Client: What is the target, and where is the site?

Consultant: It is a bacterial RelE/ParE family toxin from a type II toxin-antitoxin system. The site is a largely helical surface, mixing hydrophobic side chains with charged ones.

Client: The target sequence is: MMFSLRLTEAAQSDIIEILVWSEAEFGERVRGLYEHLIATALRDIAAAPERPGSKSRPELGSDARSWHLRGSRDRARRSDGVVNRPRHFLIYKVADNRTIVITRILHDAMELRRHLPSSADHPFRDADH

The starting antibody Fv is: VH: EVQLLESGGGLVQPGGSLRLSCAASGFDDDSYAMSWVRQAPGKGLEWVSAILLELGVGYYADSVKGRFTISRDNSKNTLYLQMNSLRAEDTAVYYCAKLTSKGSYWGQGTLVTVSS VL: DIQMTQSPSSLSASVGDRVTITCRASQSINNRLNWYQQKPGKAPKLLIYAYNKLASGVPSRFSGSGSGTDFTLTISSLQPEDFATYYCQQYFSYPPWTFGQGTKVEIK

Predicted structure:
Amino acid sequence: MMFSLRLTEAAQSDIIEILVWSEAEFGERVRGLYEHLIATALRDIAAAPERPGSKSRPELGSDARSWHLRGSRDRARRSDGVVNRPRHFLIYKVADNRTIVITRILHDAMELRRHLPSSADHPFRDADH
Amino acid sequence: EVQLLESGGGLVQPGGSLRLSCAASGFDDDSYAMSWVRQAPGKGLEWVSAILLELGVGYYADSVKGRFTISRDNSKNTLYLQMNSLRAEDTAVYYCAKLTSKGSYWGQGTLVTVSS
Amino acid sequence: DIQMTQSPSSLSASVGDRVTITCRASQSINNRLNWYQQKPGKAPKLLIYAYNKLASGVPSRFSGSGSGTDFTLTISSLQPEDFATYYCQQYFSYPPWTFGQGTKVEIK
């Protein structure tokens, strides 16, 4: 693994909201499966940020990419199950210092532009802004 | 037998840095997080930081955000807390805790003193 | 952040007394609540997890109850070794996992 991975504050909050939702709807076992799925997807992107299934999203900002969690589903299978129908995108970008910044983790029914934090684009351009 | 052993505390001047370590042994796989909790002299317990073990993602109290970094060495089963830009109000005993579905386990604590 | 309010902040009691300590969360925490005992110079010791489950090795005179936002630790018959400070902690879903301010139980 050659890329470092960093999550914005918004992405960290998104993870917690997904896990709270999954526990409330489906119980602790499914929350564990969702957590494992997200972890697997983060590792997948860190290993190859432009892997097959990753999509360039220039409409969401410079260097923006998306990865649907379904692309990590089979690798996230556990003995107690798998998330059968993953419903979320990782939204991320590759910064110049070999760092992947996860900017949001959003439900696939959402309009992605409305939910991107604007500050996620600024910290990696230069300190003079 | 579950054991947590903190180290790395000491005396440091304001603006200085320290790195705390927590060596874990005897754990099974039902844990979901590790955490740092501190207690200033004569005060109560304050949650400082946690790492969600499956995700590898760190979370921080507002009072330390931007100054402290939690990390873990998976191969050594060791938790770290890098503390930068230390202030007098960071003076405390720092405990390492491991969170499981059936409660929590705590180390003995390590003292950090930030004083001129 | 979820704020935890413990009551009382201190109390005096005699050996054999029934002691109750309350903890209120600023929002529902889905029963994700621990109770700890701490003696001077020692690390906190887990008494109760998941609001009402007794930790391994903890005497049965300790019990937890409550739901939603209101939780109680009960010591049915106070023993000499129970004079200590008690903390609640919520561990609901996401950090921060906050503590109550503590309740000091002192000998009368």

How should I read your answers?

Consultant: All structures and binding effects here are model predictions, not experimental findings. H: and L: mark the heavy and light chains, each numbered sequentially, and unprefixed residues are the target's. Each variant is compared with the reference, the best design so far.

Client: Would you expect H:E54T to help this binder engage the target?

Consultant: No, it is predicted to hinder engagement. In CDR-H2, H:E54 lies against E35, H36 and A39 and hydrogen-bonds to H36. The variant has no reliable pose, perhaps because threonine is too short to make that bond.

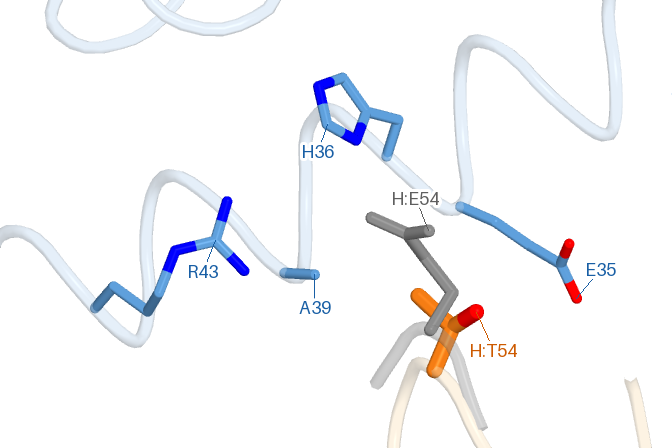
H:E54T is shown near E35, H36, A39 and R43, with the old side chain gray, the new one orange and target residues blue. Dashes in these pictures mark polar contacts in a single prediction; the text goes by what most predictions agree on, which may be fewer bonds.

Client: What's the binding verdict on H:G58D?

Consultant: Unfavorable: weaker predicted binding. H:G58, also in CDR-H2, only grazes Q12, and with aspartate the binder's placement becomes uncertain. A charged side chain may fit poorly there, or the loop may need glycine's backbone freedom.

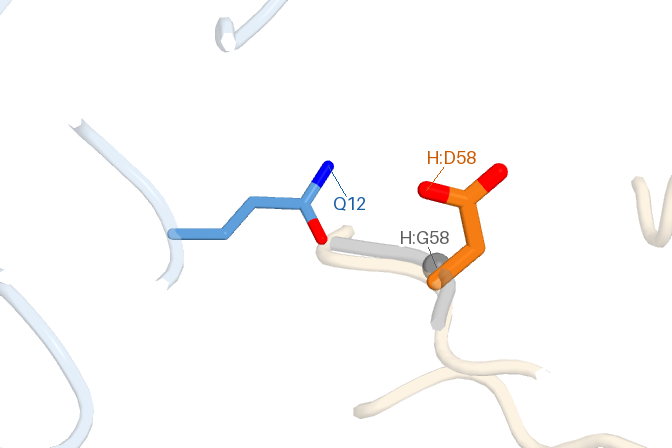
H:G58D is shown beside Q12.

Client: True or false: H:S101K with L:S93R would cost the binder some of its binding.

Consultant: False; it gains predicted binding and becomes the reference. In CDR-L3, L:S93 only brushes V20, whereas the longer arginine rests on it and forms a salt bridge with E23, which L:R32 gives up. H:101 in CDR-H3 makes no lasting contact either way. The arginine is the more visible explanation, but neither change is isolated.

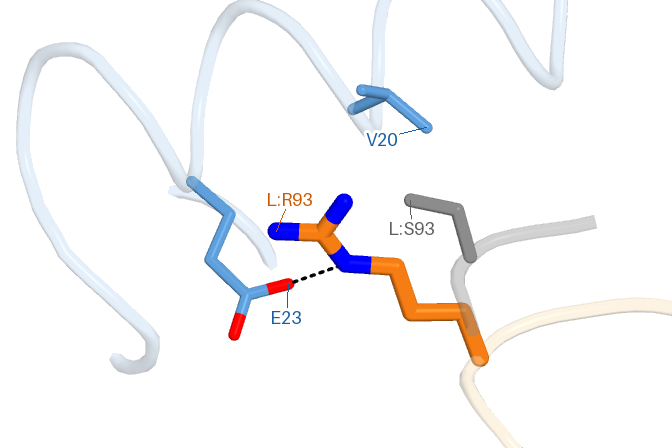
L:S93R is shown with V20 and E23.

Client: Would you expect H:E54L with H:L55I to help?

Consultant: No, the pair should greatly hinder engagement. Leucine cannot make H:E54's hydrogen bond to H36, while isoleucine reshapes the side chain lying against E35, I38 and A39. No dependable pose emerges, and this variant alone cannot apportion the loss.

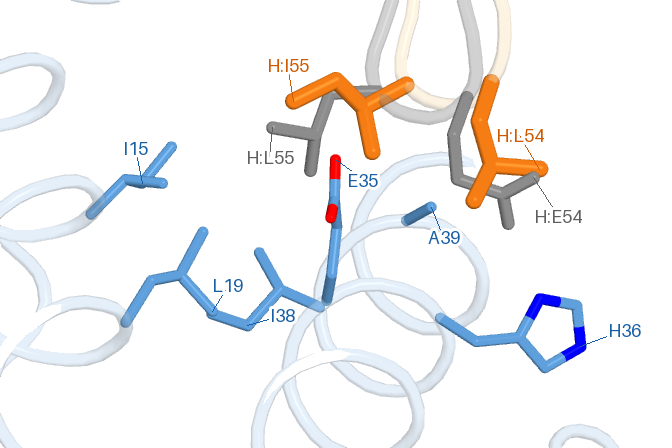
H:L55I and H:E54L are overlaid on the earlier pose, near I15, L19, E35, H36, I38 and A39.

Client: What's the verdict on H:L55M, H:Y59F and L:Y94P together?

Consultant: Very unfavorable: much weaker predicted binding, with no trustworthy pose. In the reference, H:L55 sits against I38 and A39, and H:Y59 touches I16 and hydrogen-bonds to Q12's backbone. L:Y94 covers I16, L19 and R31 and hydrogen-bonds to E35. Methionine is more flexible, phenylalanine lacks the hydroxyl and proline removes the aromatic ring, so any of them could contribute.

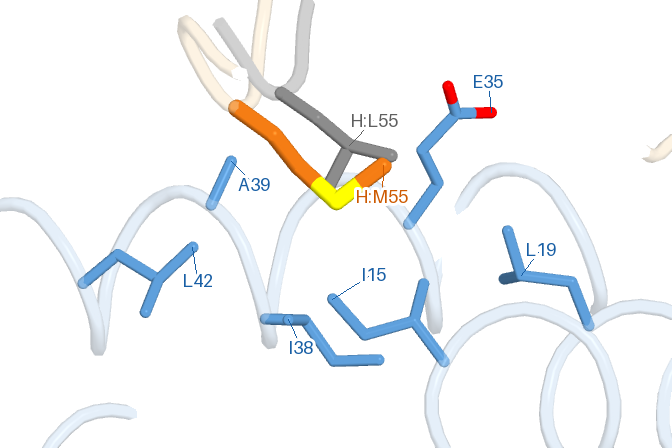
H:L55M is shown among I15, L19, E35, I38, A39 and L42.

Client: True or false: H:T100Q would cost some binding.

Consultant: Probably true, though the prediction is uncertain. Neither side chain at this CDR-H3 position holds a target contact. Elsewhere, H:Y32 meets R31 and H:K101 pairs with E28, but the L:R93 salt bridge to E23 and a backbone hydrogen bond from H:G58 to Q12 disappear. Any effect seems indirect.

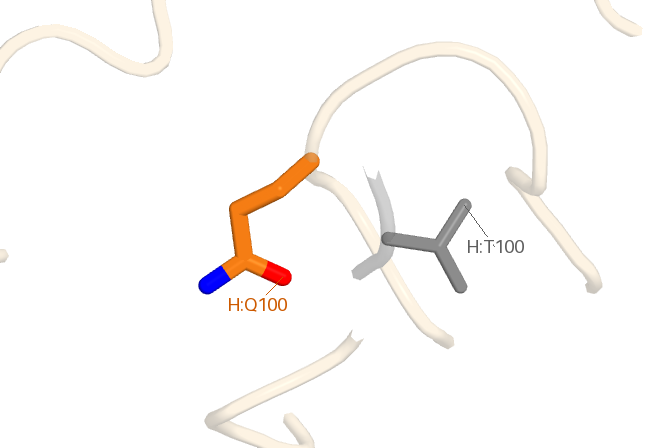
H:T100Q is shown with the old binder overlaid on the new pose and no target residue close enough to draw.

Client: Would you expect H:E54L alone to help?

Consultant: No, it should severely hinder engagement. The fit against E35, H36 and A39 gives way to an uncertain pose. This change therefore suffices for a large loss without H:L55I. Leucine offers bulk but no polar tip, suggesting that the H36 hydrogen bond matters.

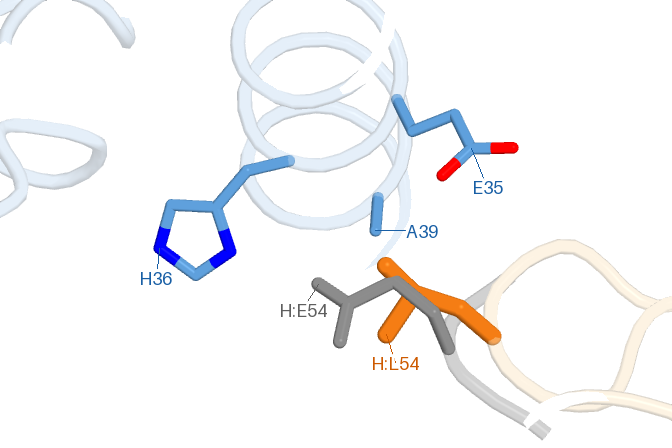
H:E54L is shown beside E35, H36 and A39.

Client: What's the verdict on L:R32H with L:Y94R?

Consultant: Favorable: stronger predicted binding, making this the reference. L:Y94's contacts with I16, L19, R31 and E35 are exchanged for an arginine salt bridge to the acidic E17. In CDR-L1, L:32 goes from skimming E28 to skimming V20 and A24.

The pose also shifts. H:L52 meets L19, and H:E54 and H:L55 gain backbone hydrogen bonds to E35. Meanwhile H:V57 leaves L7, H:G58 loses its bond to Q12, and L:R93 releases E23. The gain may reflect this whole rearrangement.

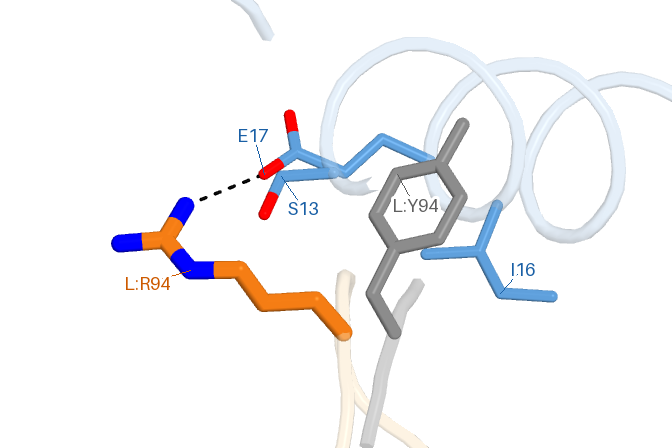
L:Y94R is shown near S13, I16 and E17, with the old binder overlaid on the new pose.

Client: True or false: H:E54L would cost binding in this shifted pose.

Consultant: True, a large loss is predicted. H:E54 still bonds to H36, alongside its backbone bond to E35, and leucine again leaves the placement unresolved. The preference for glutamate appears to hold in both poses.

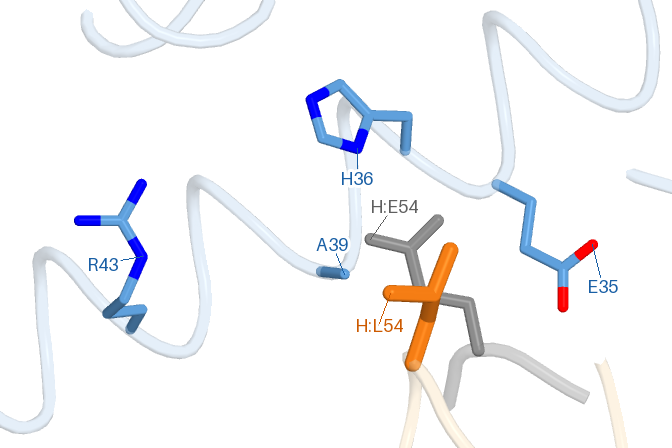
H:E54L is shown with E35, H36, A39 and R43.

Client: Would you expect H:S31G with H:L52I to help?

Consultant: No, they should hinder engagement greatly. In CDR-H1, H:S31's backbone hydrogen bond to R31 vanishes with glycine. H:I52 keeps leucine's contact with L19 and also touches I16 and E35, but H:L55 loses I15 and its backbone bond to E35. Glycine may loosen one loop, or isoleucine's branching may disturb the other; extra contact at one position guarantees nothing.

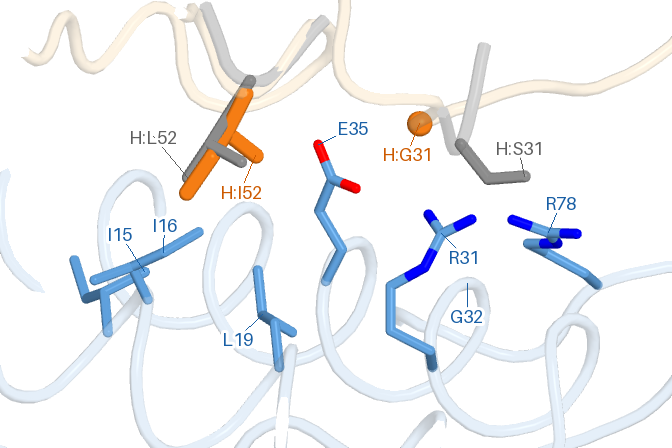
H:L52I and H:S31G are shown with I15, I16, L19, R31, G32, E35 and R78.

Client: What's the verdict on H:S104A?

Consultant: Very unfavorable: much weaker predicted binding. Neither serine nor alanine at this CDR-H3 position has a persistent target contact, so the contacts do not explain it.

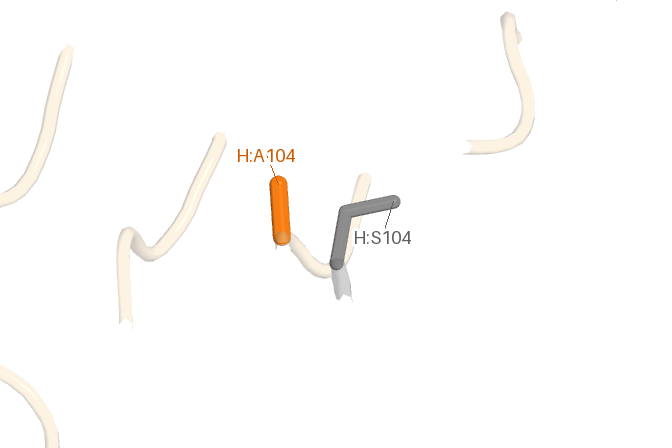
H:S104A is shown with the old binder overlaid on the new pose and no target residue within drawing range.

Client: True or false: H:S31L, H:E54L and L:H32R together would cost binding.

Consultant: True, the predicted loss is large, with no reliable pose. The reference has H:S31 bonded to R31, H:E54 bonded to E35 and H36, and L:H32 lightly touching V20 and A24. H:E54L is damaging enough alone, so we learn little about its companions.

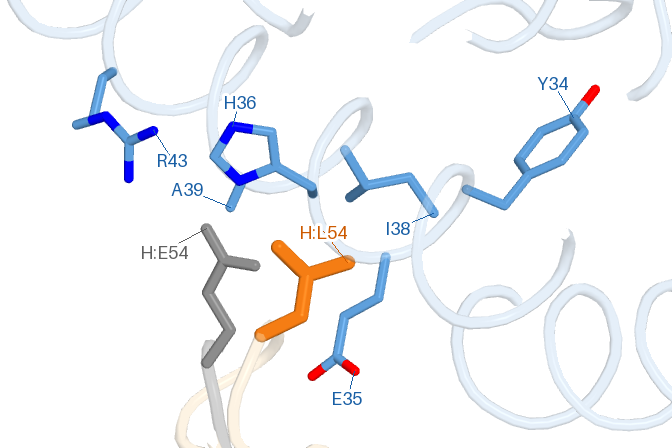
H:E54L is overlaid on the earlier pose, near Y34, E35, H36, I38, A39 and R43.

Client: Would you expect L:Y91I to help?

Consultant: No, it should hinder engagement severely. L:Y91 only just reaches V20, yet with isoleucine the pose becomes uncertain. That slight contact hardly explains the loss; the ring may instead support CDR-L3 or the pairing of the chains.

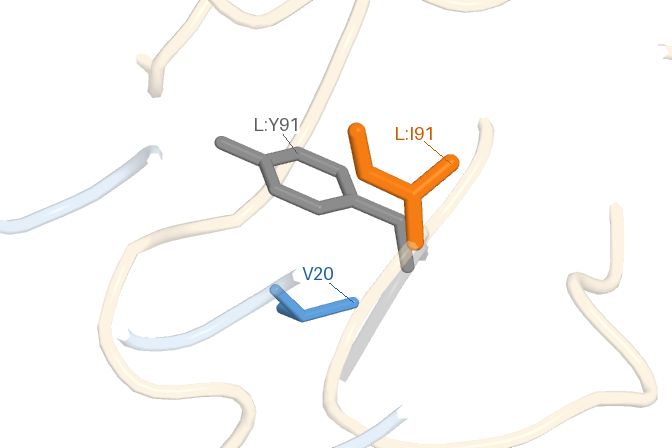
L:Y91I is overlaid on the earlier pose, beside V20.

Client: What's the verdict on H:V57I?

Consultant: Favorable: stronger predicted binding, and it becomes the reference. This CDR-H2 position keeps its contact with Q12 and now reaches I15. Isoleucine retains valine's branching and adds a carbon, plausibly filling hydrophobic space more fully.

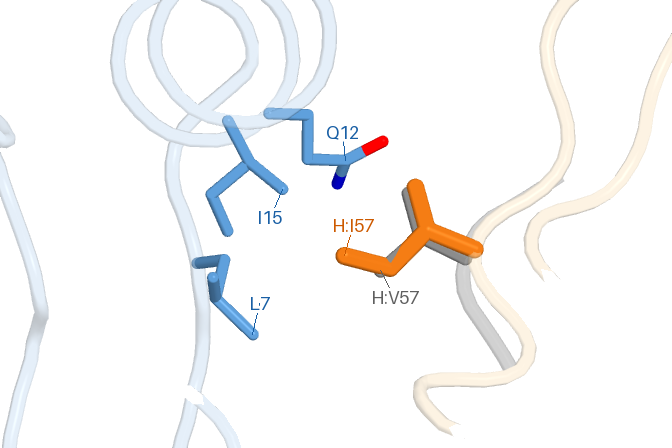
H:V57I is shown with L7, Q12 and I15.

Client: True or false: H:L55I, L:R94Y and L:P96I together would cost binding.

Consultant: False; predicted binding improves, and all three are kept. H:I55 retains leucine's contacts with I15, E35, I38 and A39, though not the backbone bond to E35. L:Y94 gives up arginine's E17 salt bridge to lie against L19 and R31. L:I96 reaches I16, where proline had no stable contact.

Elsewhere, L:H32 hydrogen-bonds to E23, L:F92 meets V20, and H:I57 trades I15 for L7, while H:L52 loses I16 and H:E54 loses A39. Better hydrophobic coverage by CDR-L3 may explain the gain, but no change earns individual credit.

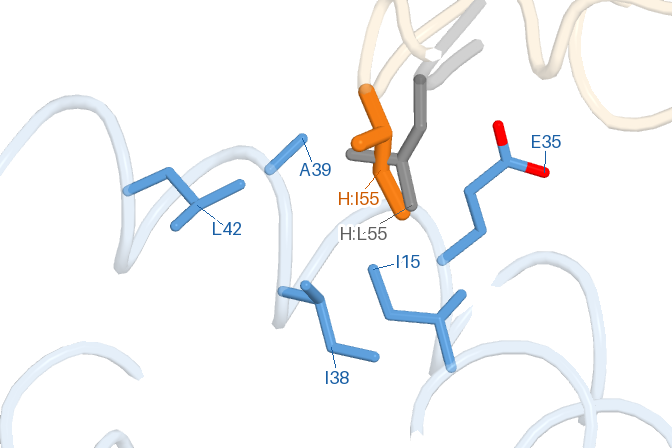
H:L55I is shown among I15, E35, I38, A39 and L42.

Client: Which design is best overall?

Consultant: That last variant, predicted to bind far better than the start, with a confidently modelled interface. It carries H:L55I, H:V57I, H:S101K, L:R32H, L:S93R and L:P96I, with L:94 back to tyrosine.

Its sequence is: VH: EVQLLESGGGLVQPGGSLRLSCAASGFDDDSYAMSWVRQAPGKGLEWVSAILLEIGIGYYADSVKGRFTISRDNSKNTLYLQMNSLRAEDTAVYYCAKLTKKGSYWGQGTLVTVSS VL: DIQMTQSPSSLSASVGDRVTITCRASQSINNHLNWYQQKPGKAPKLLIYAYNKLASGVPSRFSGSGSGTDFTLTISSLQPEDFATYYCQQYFRYPIWTFGQGTKVEIK

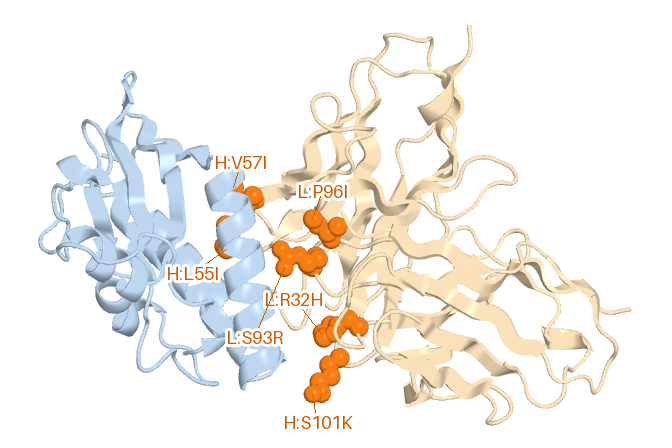
The final complex is shown with the target pale blue, the binder pale orange and side chains differing from the start as orange spheres.

Client: So what does this target want from a binder?

Consultant: The predictions favor CDR-H2 as the anchor. Keep glutamate at H:54 to hydrogen-bond with H36, and the H:53 and H:54 backbone near E35. Around them, use aliphatic side chains: H:L52 against L19, leucine or isoleucine at H:55 against I15, I38 and A39, and H:I57 against L7 and Q12. Tyrosines supply both a ring and a hydrogen bond, H:Y59 at Q12 and H:Y32 at E28.

On the light chain, the favored design covers I16, L19 and V20 with L:F92, L:Y94, L:P95 and L:I96. It meets the nearby acids with polar partners, L:R93 at E17 and L:H32 at E23, although these light-chain changes are supported only in combination.

The predictions argue against threonine or leucine at H:54, aspartate at H:58, and H:S31G paired with H:L52I. They also disfavor L:Y91I, H:S104A and probably H:T100Q, so a position with little target contact is not necessarily free to change.